Fitting a Minibinder to a RelE/ParE Family Toxin

A protein surface that mixes greasy and charged side chains poses two problems at once. A binder must cover the nonpolar groups closely, yet leave a partner or water for every polar group it approaches. The site considered here, on a RelE/ParE family toxin from a type II toxin-antitoxin system of Enterobacterales, presented such a mixture across helices, strands and loops.

The target sequence was: MRMDNLLRLFVEWSYNKERKKSGITDFQLRQLVVELLADPKDGSLGGGVYKKRVALQAGTRGGARTIIIYHQGDRVYFLDGWEKKDVPKSGPEIPPNVLNFYKLQSRMFKSKTENQIKTDLENKVYIEMAKAEVEKKYD

The starting 79-residue binder was: SIFDLISKLFKQVKPLAYDPENANFSETLLRMIVALKKGDKEKAKEYLKEAKKMLKERGSDDDDEEIKEIVEELEEELE

Co-folded model of the target and the binder:
Amino acid sequence: MRMDNLLRLFVEWSYNKERKKSGITDFQLRQLVVELLADPKDGSLGGGVYKKRVALQAGTRGGARTIIIYHQGDRVYFLDGWEKKDVPKSGPEIPPNVLNFYKLQSRMFKSKTENQIKTDLENKVYIEMAKAEVEKKYD
Amino acid sequence: SIFDLISKLFKQVKPLAYDPENANFSETLLRMIVALKKGDKEKAKEYLKEAKKMLKERGSDDDDEEIKEIVEELEEELE
Repeated sequence: MRMDNLLRLFVEWSYNKERKKSGITDFQLRQLVVELLADPKDGSLGGGVYKKRVALQAGTRGGARTIIIYHQGDRVYFLDGWEKKDVPKSGPEIPPNVLNFYKLQSRMFKSKTENQIKTDLENKVYIEMAKAEVEKKYD
Repeated sequence: SIFDLISKLFKQVKPLAYDPENANFSETLLRMIVALKKGDKEKAKEYLKEAKKMLKERGSDDDDEEIKEIVEELEEELE
């Protein structure tokens, strides 16, 4: 496997705990990456922020949502999520100031150096999952 | 650690953000979290000062007590 065909997958520390409580597996998060790469327009919120749907165990209506940061590079960040049943029935599913919060973090993550990523991992800002293989088009 | 406090704070702020009456308060807290994650202590202190002012204006709401505690701990970490 060549280095330039690998995506690094990061899961925000707090979200990692919450997604595990909801029963969202590493396999399901990988499948969201497959979906993102197959149809980059689906779920786009702008600024490299995506909302993706993920199925949950039986008995949880509407499944869950996962916020993904991706900028066409080799890094994917799973930043936040919620179960659909917990969203208030009126108003937007994502409050405007929370969406702006995601976009600010997207810009911050886009610019991180390898040393900053290493420091973030040591500080448990996020965890790193096993890398995902992606087919890269050559010029 | 400061990142543990950030995680606790975000859990408290997220439900507030759904209530339009809490829009300014939740925005200030979210901007503080971003500044902290960037390591921008100057900006984080500015938002922290604003958050403390808003906490005083909101009074002795029991729902705010955990946020107040987290903000006080963050202030100590930034000293």

All structures and binding outcomes described here came from computational prediction, and none was measured. The binder met the target with two helices. Each candidate carried one or two substitutions and was compared with the parent, the best design up to that point.

The first candidate carried E27H in the second helix, where Glu27 grazed the target's Asn97 and Asn100. With this substitution, the binder was predicted to hold the target less tightly. His27 brushed only Asn97, while the binder's Arg31 settled against target Leu104. These small shifts did not explain the loss.

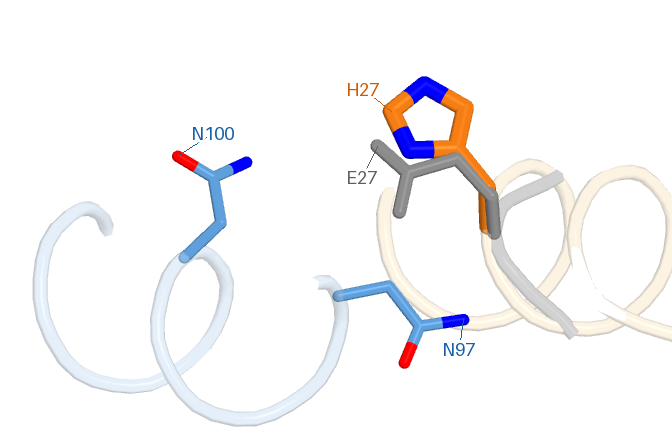
E27H beside target Asn97 and Asn100, with the old side chain gray, the new one orange and target residues blue. In every panel, a dashed line is a polar contact in that particular model; the description keeps to bonds found in a majority of the models.

S7D changed a first-helix serine that lay just within reach of target Glu12 and Ser14. Candidate and parent were predicted to bind about equally well. Asp7 rested against Ser14, a contact that apparently added little, and the parent was retained.

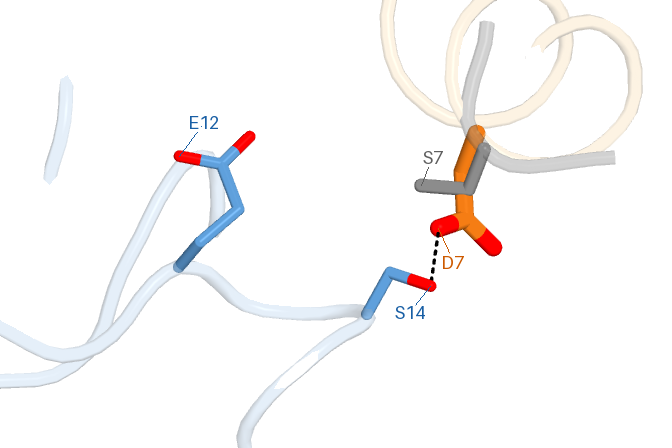
S7D with target Glu12 and Ser14.

F10M replaced a first-helix ring that packed against target Asp80 and Phe101. For predicted binding, the substitution was strongly detrimental. Met10 kept the contact with Phe101 but lost Asp80, suggesting that a slender, flexible chain filled this space less well than a flat ring.

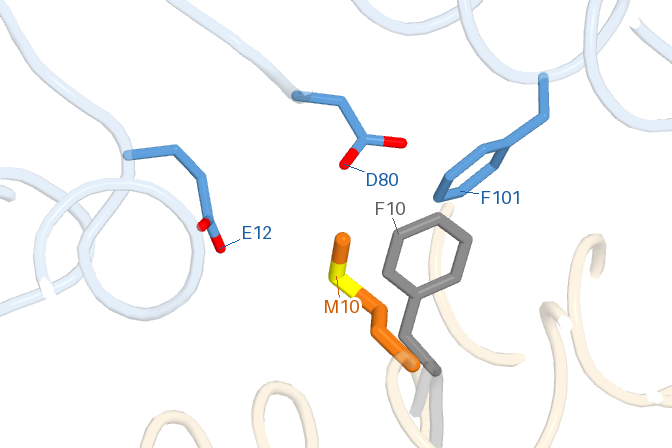
F10M with target Glu12, Asp80 and Phe101.

R31W altered a second-helix arginine that made only glancing contact with target Asn100. Against the parent, the candidate lost heavily on predicted affinity. Trp31 did pack against target Leu104, so the contacts offered no clear explanation, although the bulky indole may have been hard to accommodate.

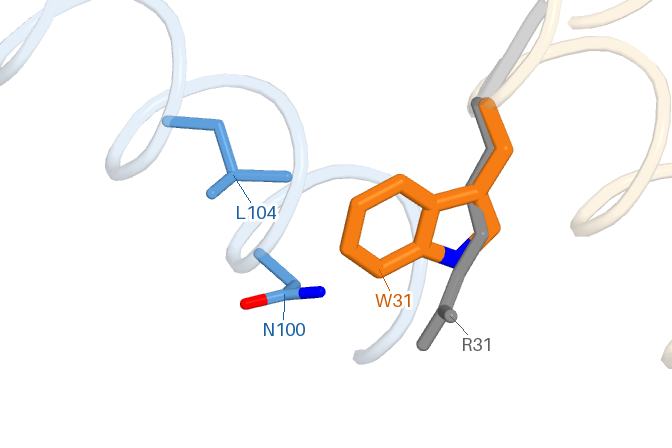
R31W with target Asn100 and Leu104.

E27T and L30R were introduced together. Glu27 lay at the fringe of the interface, whereas Leu30 sat against target Asn97, Val98 and Phe101. The modelled binder appeared to bind far less tightly, and it could not be placed reliably on the target. Forcing a charge onto a largely nonpolar patch was a plausible cause, but the two effects were not separated.

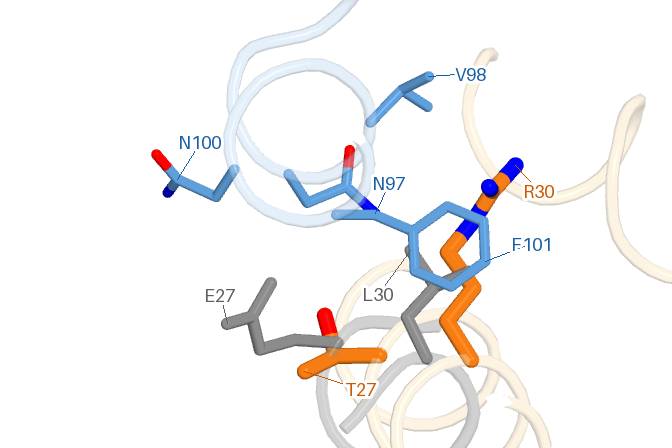
L30R and E27T with target Asn97, Val98, Asn100 and Phe101.

S26T added a methyl group to a second-helix serine that hydrogen-bonded to target Asn97. Of candidate and parent, the candidate was the tighter predicted binder. Thr26 kept the bond, while the binder's Ser7 gained a hydrogen bond to target Glu12 and its Lys37 packed against target Gln105. The branched side chain may have held the hydroxyl more steadily. This candidate became the parent.

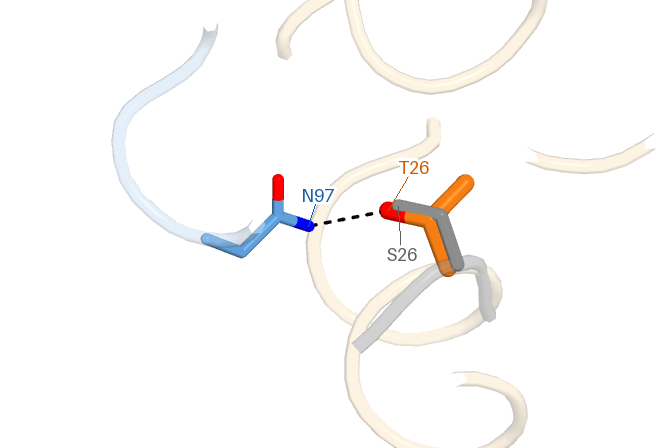
S26T with target Asn97.

Y18K was next combined with K38E. Tyr18, in the first helix, lay against Pro88 and Pro95 of a target loop and hydrogen-bonded to the backbone of Glu93; Lys38, in the second, rested on target Met108. The pair proved highly detrimental to computed binding. The binder adopted a different pose, with Lys18 forming a salt bridge to target Asp80 and Glu38 finding no lasting partner. Disturbing two separate contact patches probably undermined the original arrangement.

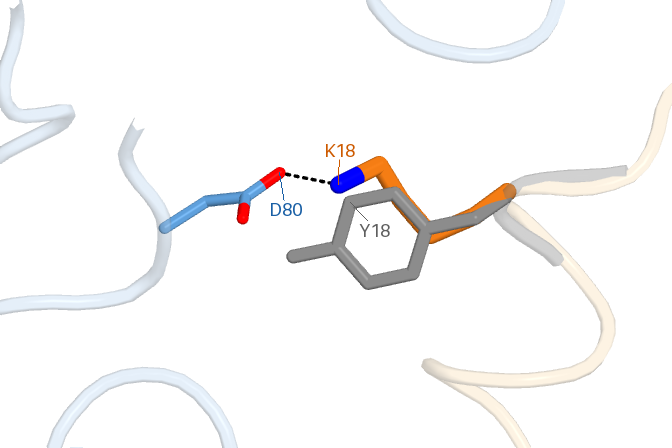
Y18K with target Asp80, the old binder superimposed on the new pose.

Another candidate joined F10D to Y18W. In this parent, Phe10 touched target Asp80, Val98 and Phe101, and Tyr18 lay along the proline loop. The candidate fell far behind on predicted affinity, and no trustworthy pose emerged. A carboxylate between Asp80 and nonpolar side chains would be expected to fit poorly, so the result said little about tryptophan itself.

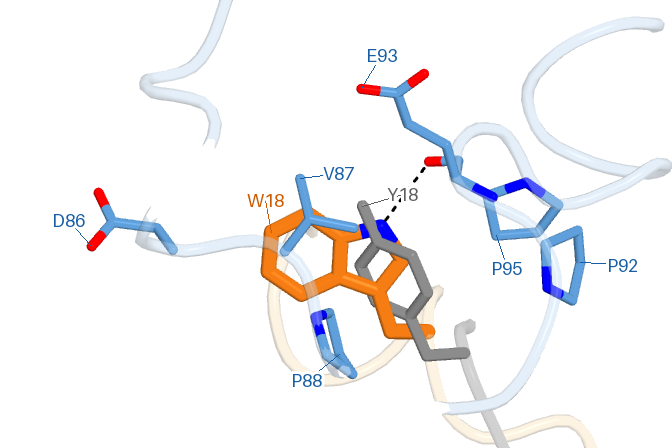
Y18W with target loop residues including Pro88, Glu93 and Pro95.

K14D reversed the charge of a first-helix lysine that formed a salt bridge with target Asp80. With this change, the binder was predicted to bind much less tightly, and its position became uncertain. The likely reason was that an attraction had been exchanged for repulsion between two carboxylates.

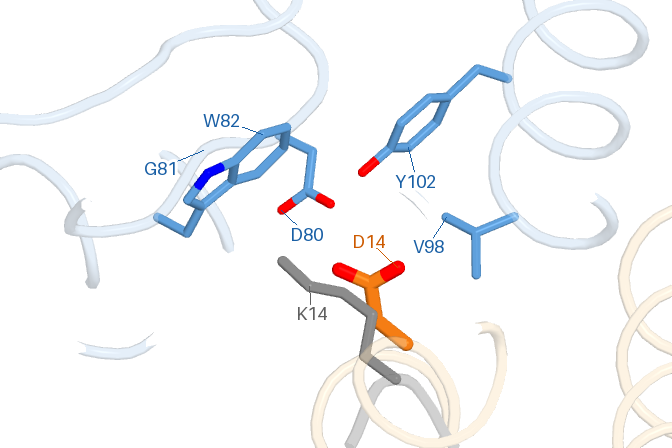
K14D superimposed on the earlier pose, with target Asp80, Gly81 and Trp82.

Y18K was then paired with L30I, altering the tyrosine on the proline loop and the leucine on target Asn97, Val98 and Phe101. Set beside the parent, this candidate was a much weaker predicted binder. Lys18 still lay against both prolines and hydrogen-bonded to the backbone of Pro92 and Glu93. Ile30 lost Val98, and the binder's Phe10 gained target Tyr102. With so much contact preserved, the size of the loss was hard to explain or assign to either substitution.

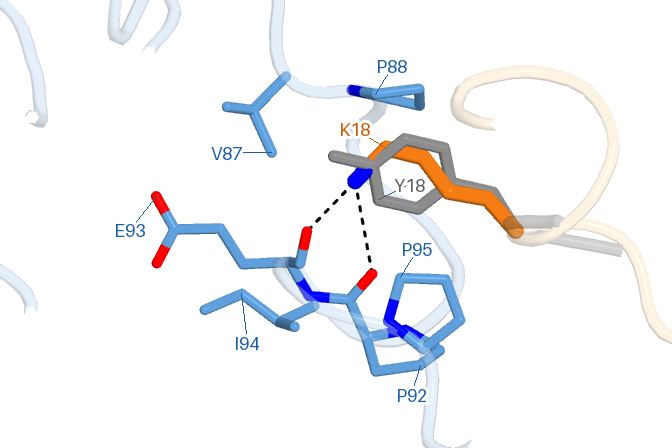
Y18K with target Pro88, Pro92, Glu93 and Pro95.

Y18I, made alone, put a branched aliphatic group in place of the ring that spanned target Pro88 and Pro95. Its predicted effect on binding was detrimental. Ile18 reached only Pro88, and the hydrogen bonds from position 18 to Glu93 and from binder Ser7 to Glu12 disappeared. Isoleucine was probably too short to bridge the prolines.

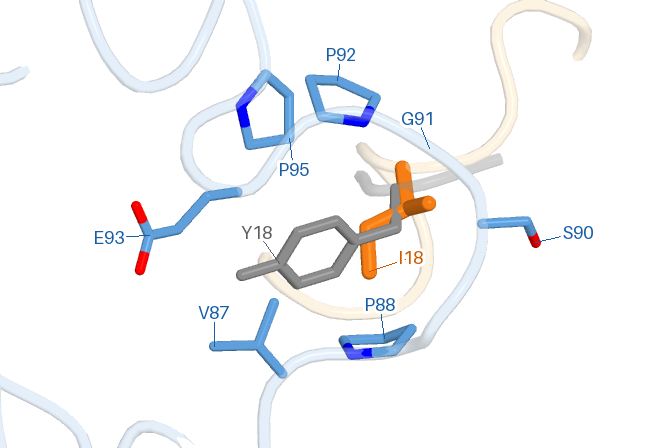
Y18I with target Pro88, Glu93 and Pro95.

K14Q and A17I together changed the lysine paired with target Asp80 and a first-helix alanine tucked against target Pro95. The candidate lost to the parent by a wide margin in predicted affinity. The binder shifted to another pose, in which Gln14 had no stable contact and Ile17 met target Leu104 and Met108. Loss of the salt bridge, crowding at Pro95, or both could have been responsible.

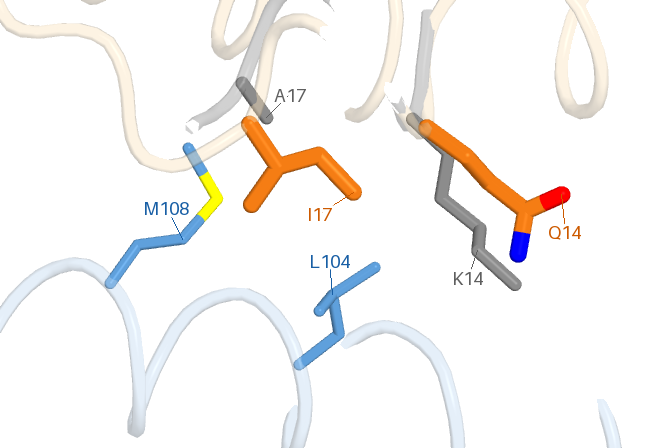
A17I and K14Q with target Leu104 and Met108, the old binder superimposed on the new pose.

F10M was tried again, now in the Thr26 parent, where the ring contacted target Asp80, Val98 and Phe101. The binder appeared in the model to bind less tightly. Met10 retained only Phe101, again suggesting incomplete filling. Elsewhere, the two contacts gained with S26T vanished, binder Lys37 formed a salt bridge with target Glu12, and binder Lys11 approached the like charge of target Lys21.

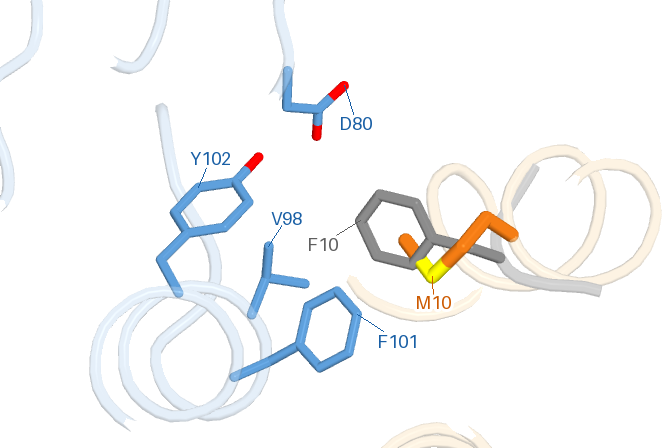
F10M with target Asp80, Val98, Phe101 and Tyr102.

Y18F removed the hydroxyl from the tyrosine that touched both prolines and bonded to the target's Glu93 backbone. Candidate and parent were expected to bind about the same. Phe18 still covered Pro88 and Pro95, although the bonds to Glu93 and from binder Ser7 to Glu12 were gone. Aromatic faces stack well on proline rings, and this packing seemed to matter more than the hydroxyl. The parent kept its tyrosine.

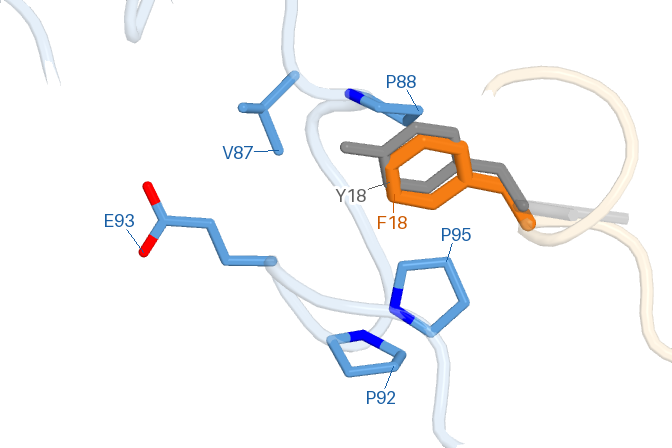
Y18F with target Pro88, Glu93 and Pro95.

F3M was combined with E27D. Phe3, early in the first helix, packed against target Asn123 and Val125, while Glu27 skimmed Asn97 and Asn100. For predicted binding, the combination was beneficial. Met3 lay against target Trp13, Lys124 and Val125, and Asp27 remained peripheral. The binder's Asp4 gained a hydrogen bond to Trp13 and a salt bridge to Lys17, and its Ser7 moved from Glu12 to Ser14, while Lys37 lost its packing on Gln105. Flexible methionine may have let the helix end settle closer, but neither substitution was tested alone. Both passed into the new parent.

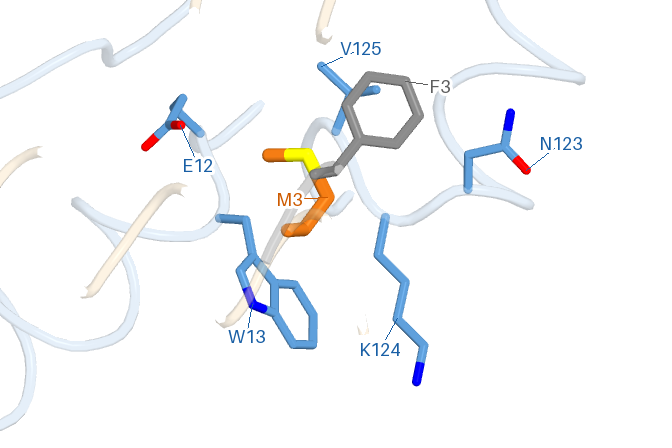
F3M with target Trp13, Asn123, Lys124 and Val125.

A17S and K37Y changed the alanine against target Pro95 and a second-helix lysine that formed a salt bridge with Glu12, hydrogen-bonded to Gln105 and packed against Met108 and Val125. Against the parent, the candidate lost on computed affinity. In a different pose, Ser17 met target Leu104, Arg107 and Met108, while Tyr37 met Pro95, Asn97, Val98 and Phe101. The new contacts apparently failed to compensate for the old ones.

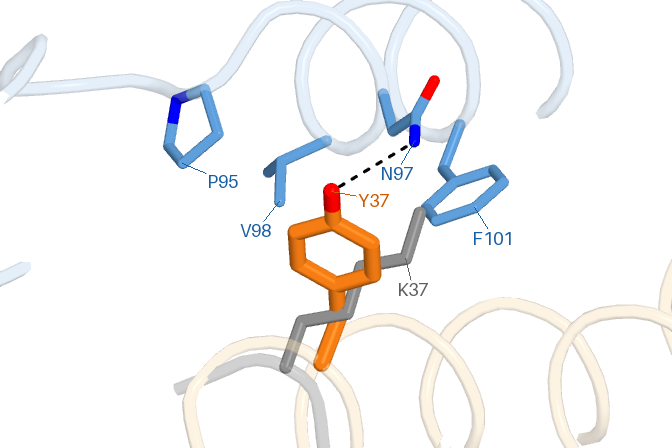
K37Y with target Pro95, Asn97, Val98 and Phe101, the old binder superimposed on the new pose.

Y18A and V34A trimmed the tyrosine on the proline loop and a second-helix valine that touched target Phe101 and Leu104. With both changes, the binder was predicted to bind less tightly. Ala18 only brushed Pro92 and Pro95, and Ala34 kept Phe101 alone. Binder Lys11 gained packing on Glu18, but Lys14 lost a backbone bond to Gly81, Arg31 left Leu104, and Lys37 left Met108. The smaller side chains probably left gaps, though their separate costs were unknown.

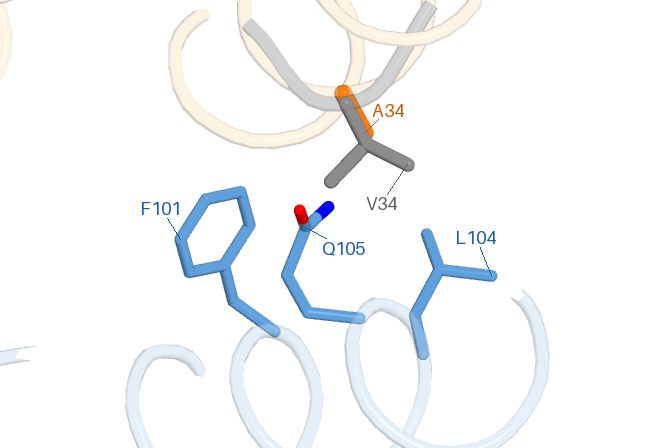
V34A with target Phe101, Leu104 and Gln105.

The best design thus carried F3M, S26T and E27D. Its interface was modelled with confidence, and its predicted binding was far better than that of the starting binder.

Its sequence was: SIMDLISKLFKQVKPLAYDPENANFTDTLLRMIVALKKGDKEKAKEYLKEAKKMLKERGSDDDDEEIKEIVEELEEELE

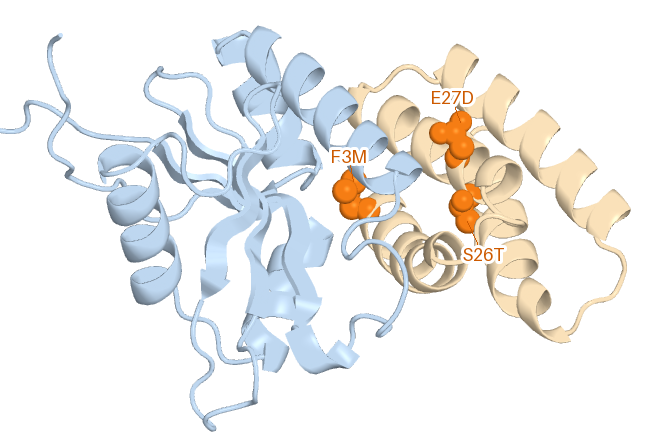
The final complex, with the target pale blue, the binder pale orange and side chains that differ from the start as orange spheres.

Taken together, the predictions favored a nonpolar center around target Phe101, covered by the binder's Phe10, Leu30, Ile33 and Val34. Single substitutions gave the clearest guidance: phenylalanine over methionine at position 10, lysine over aspartate at 14 opposite target Asp80, tyrosine or phenylalanine at 18 across the target's prolines, and threonine at 26 beside target Asn97. Paired substitutions gave more tentative support to Met3 with Asp27, a small Ala17 against target Pro95, and Lys37 near target Glu12 and Gln105. The predictions disfavored histidine at 27 and tryptophan at 31, as well as candidates that placed charges in the nonpolar center or removed the ring at 18.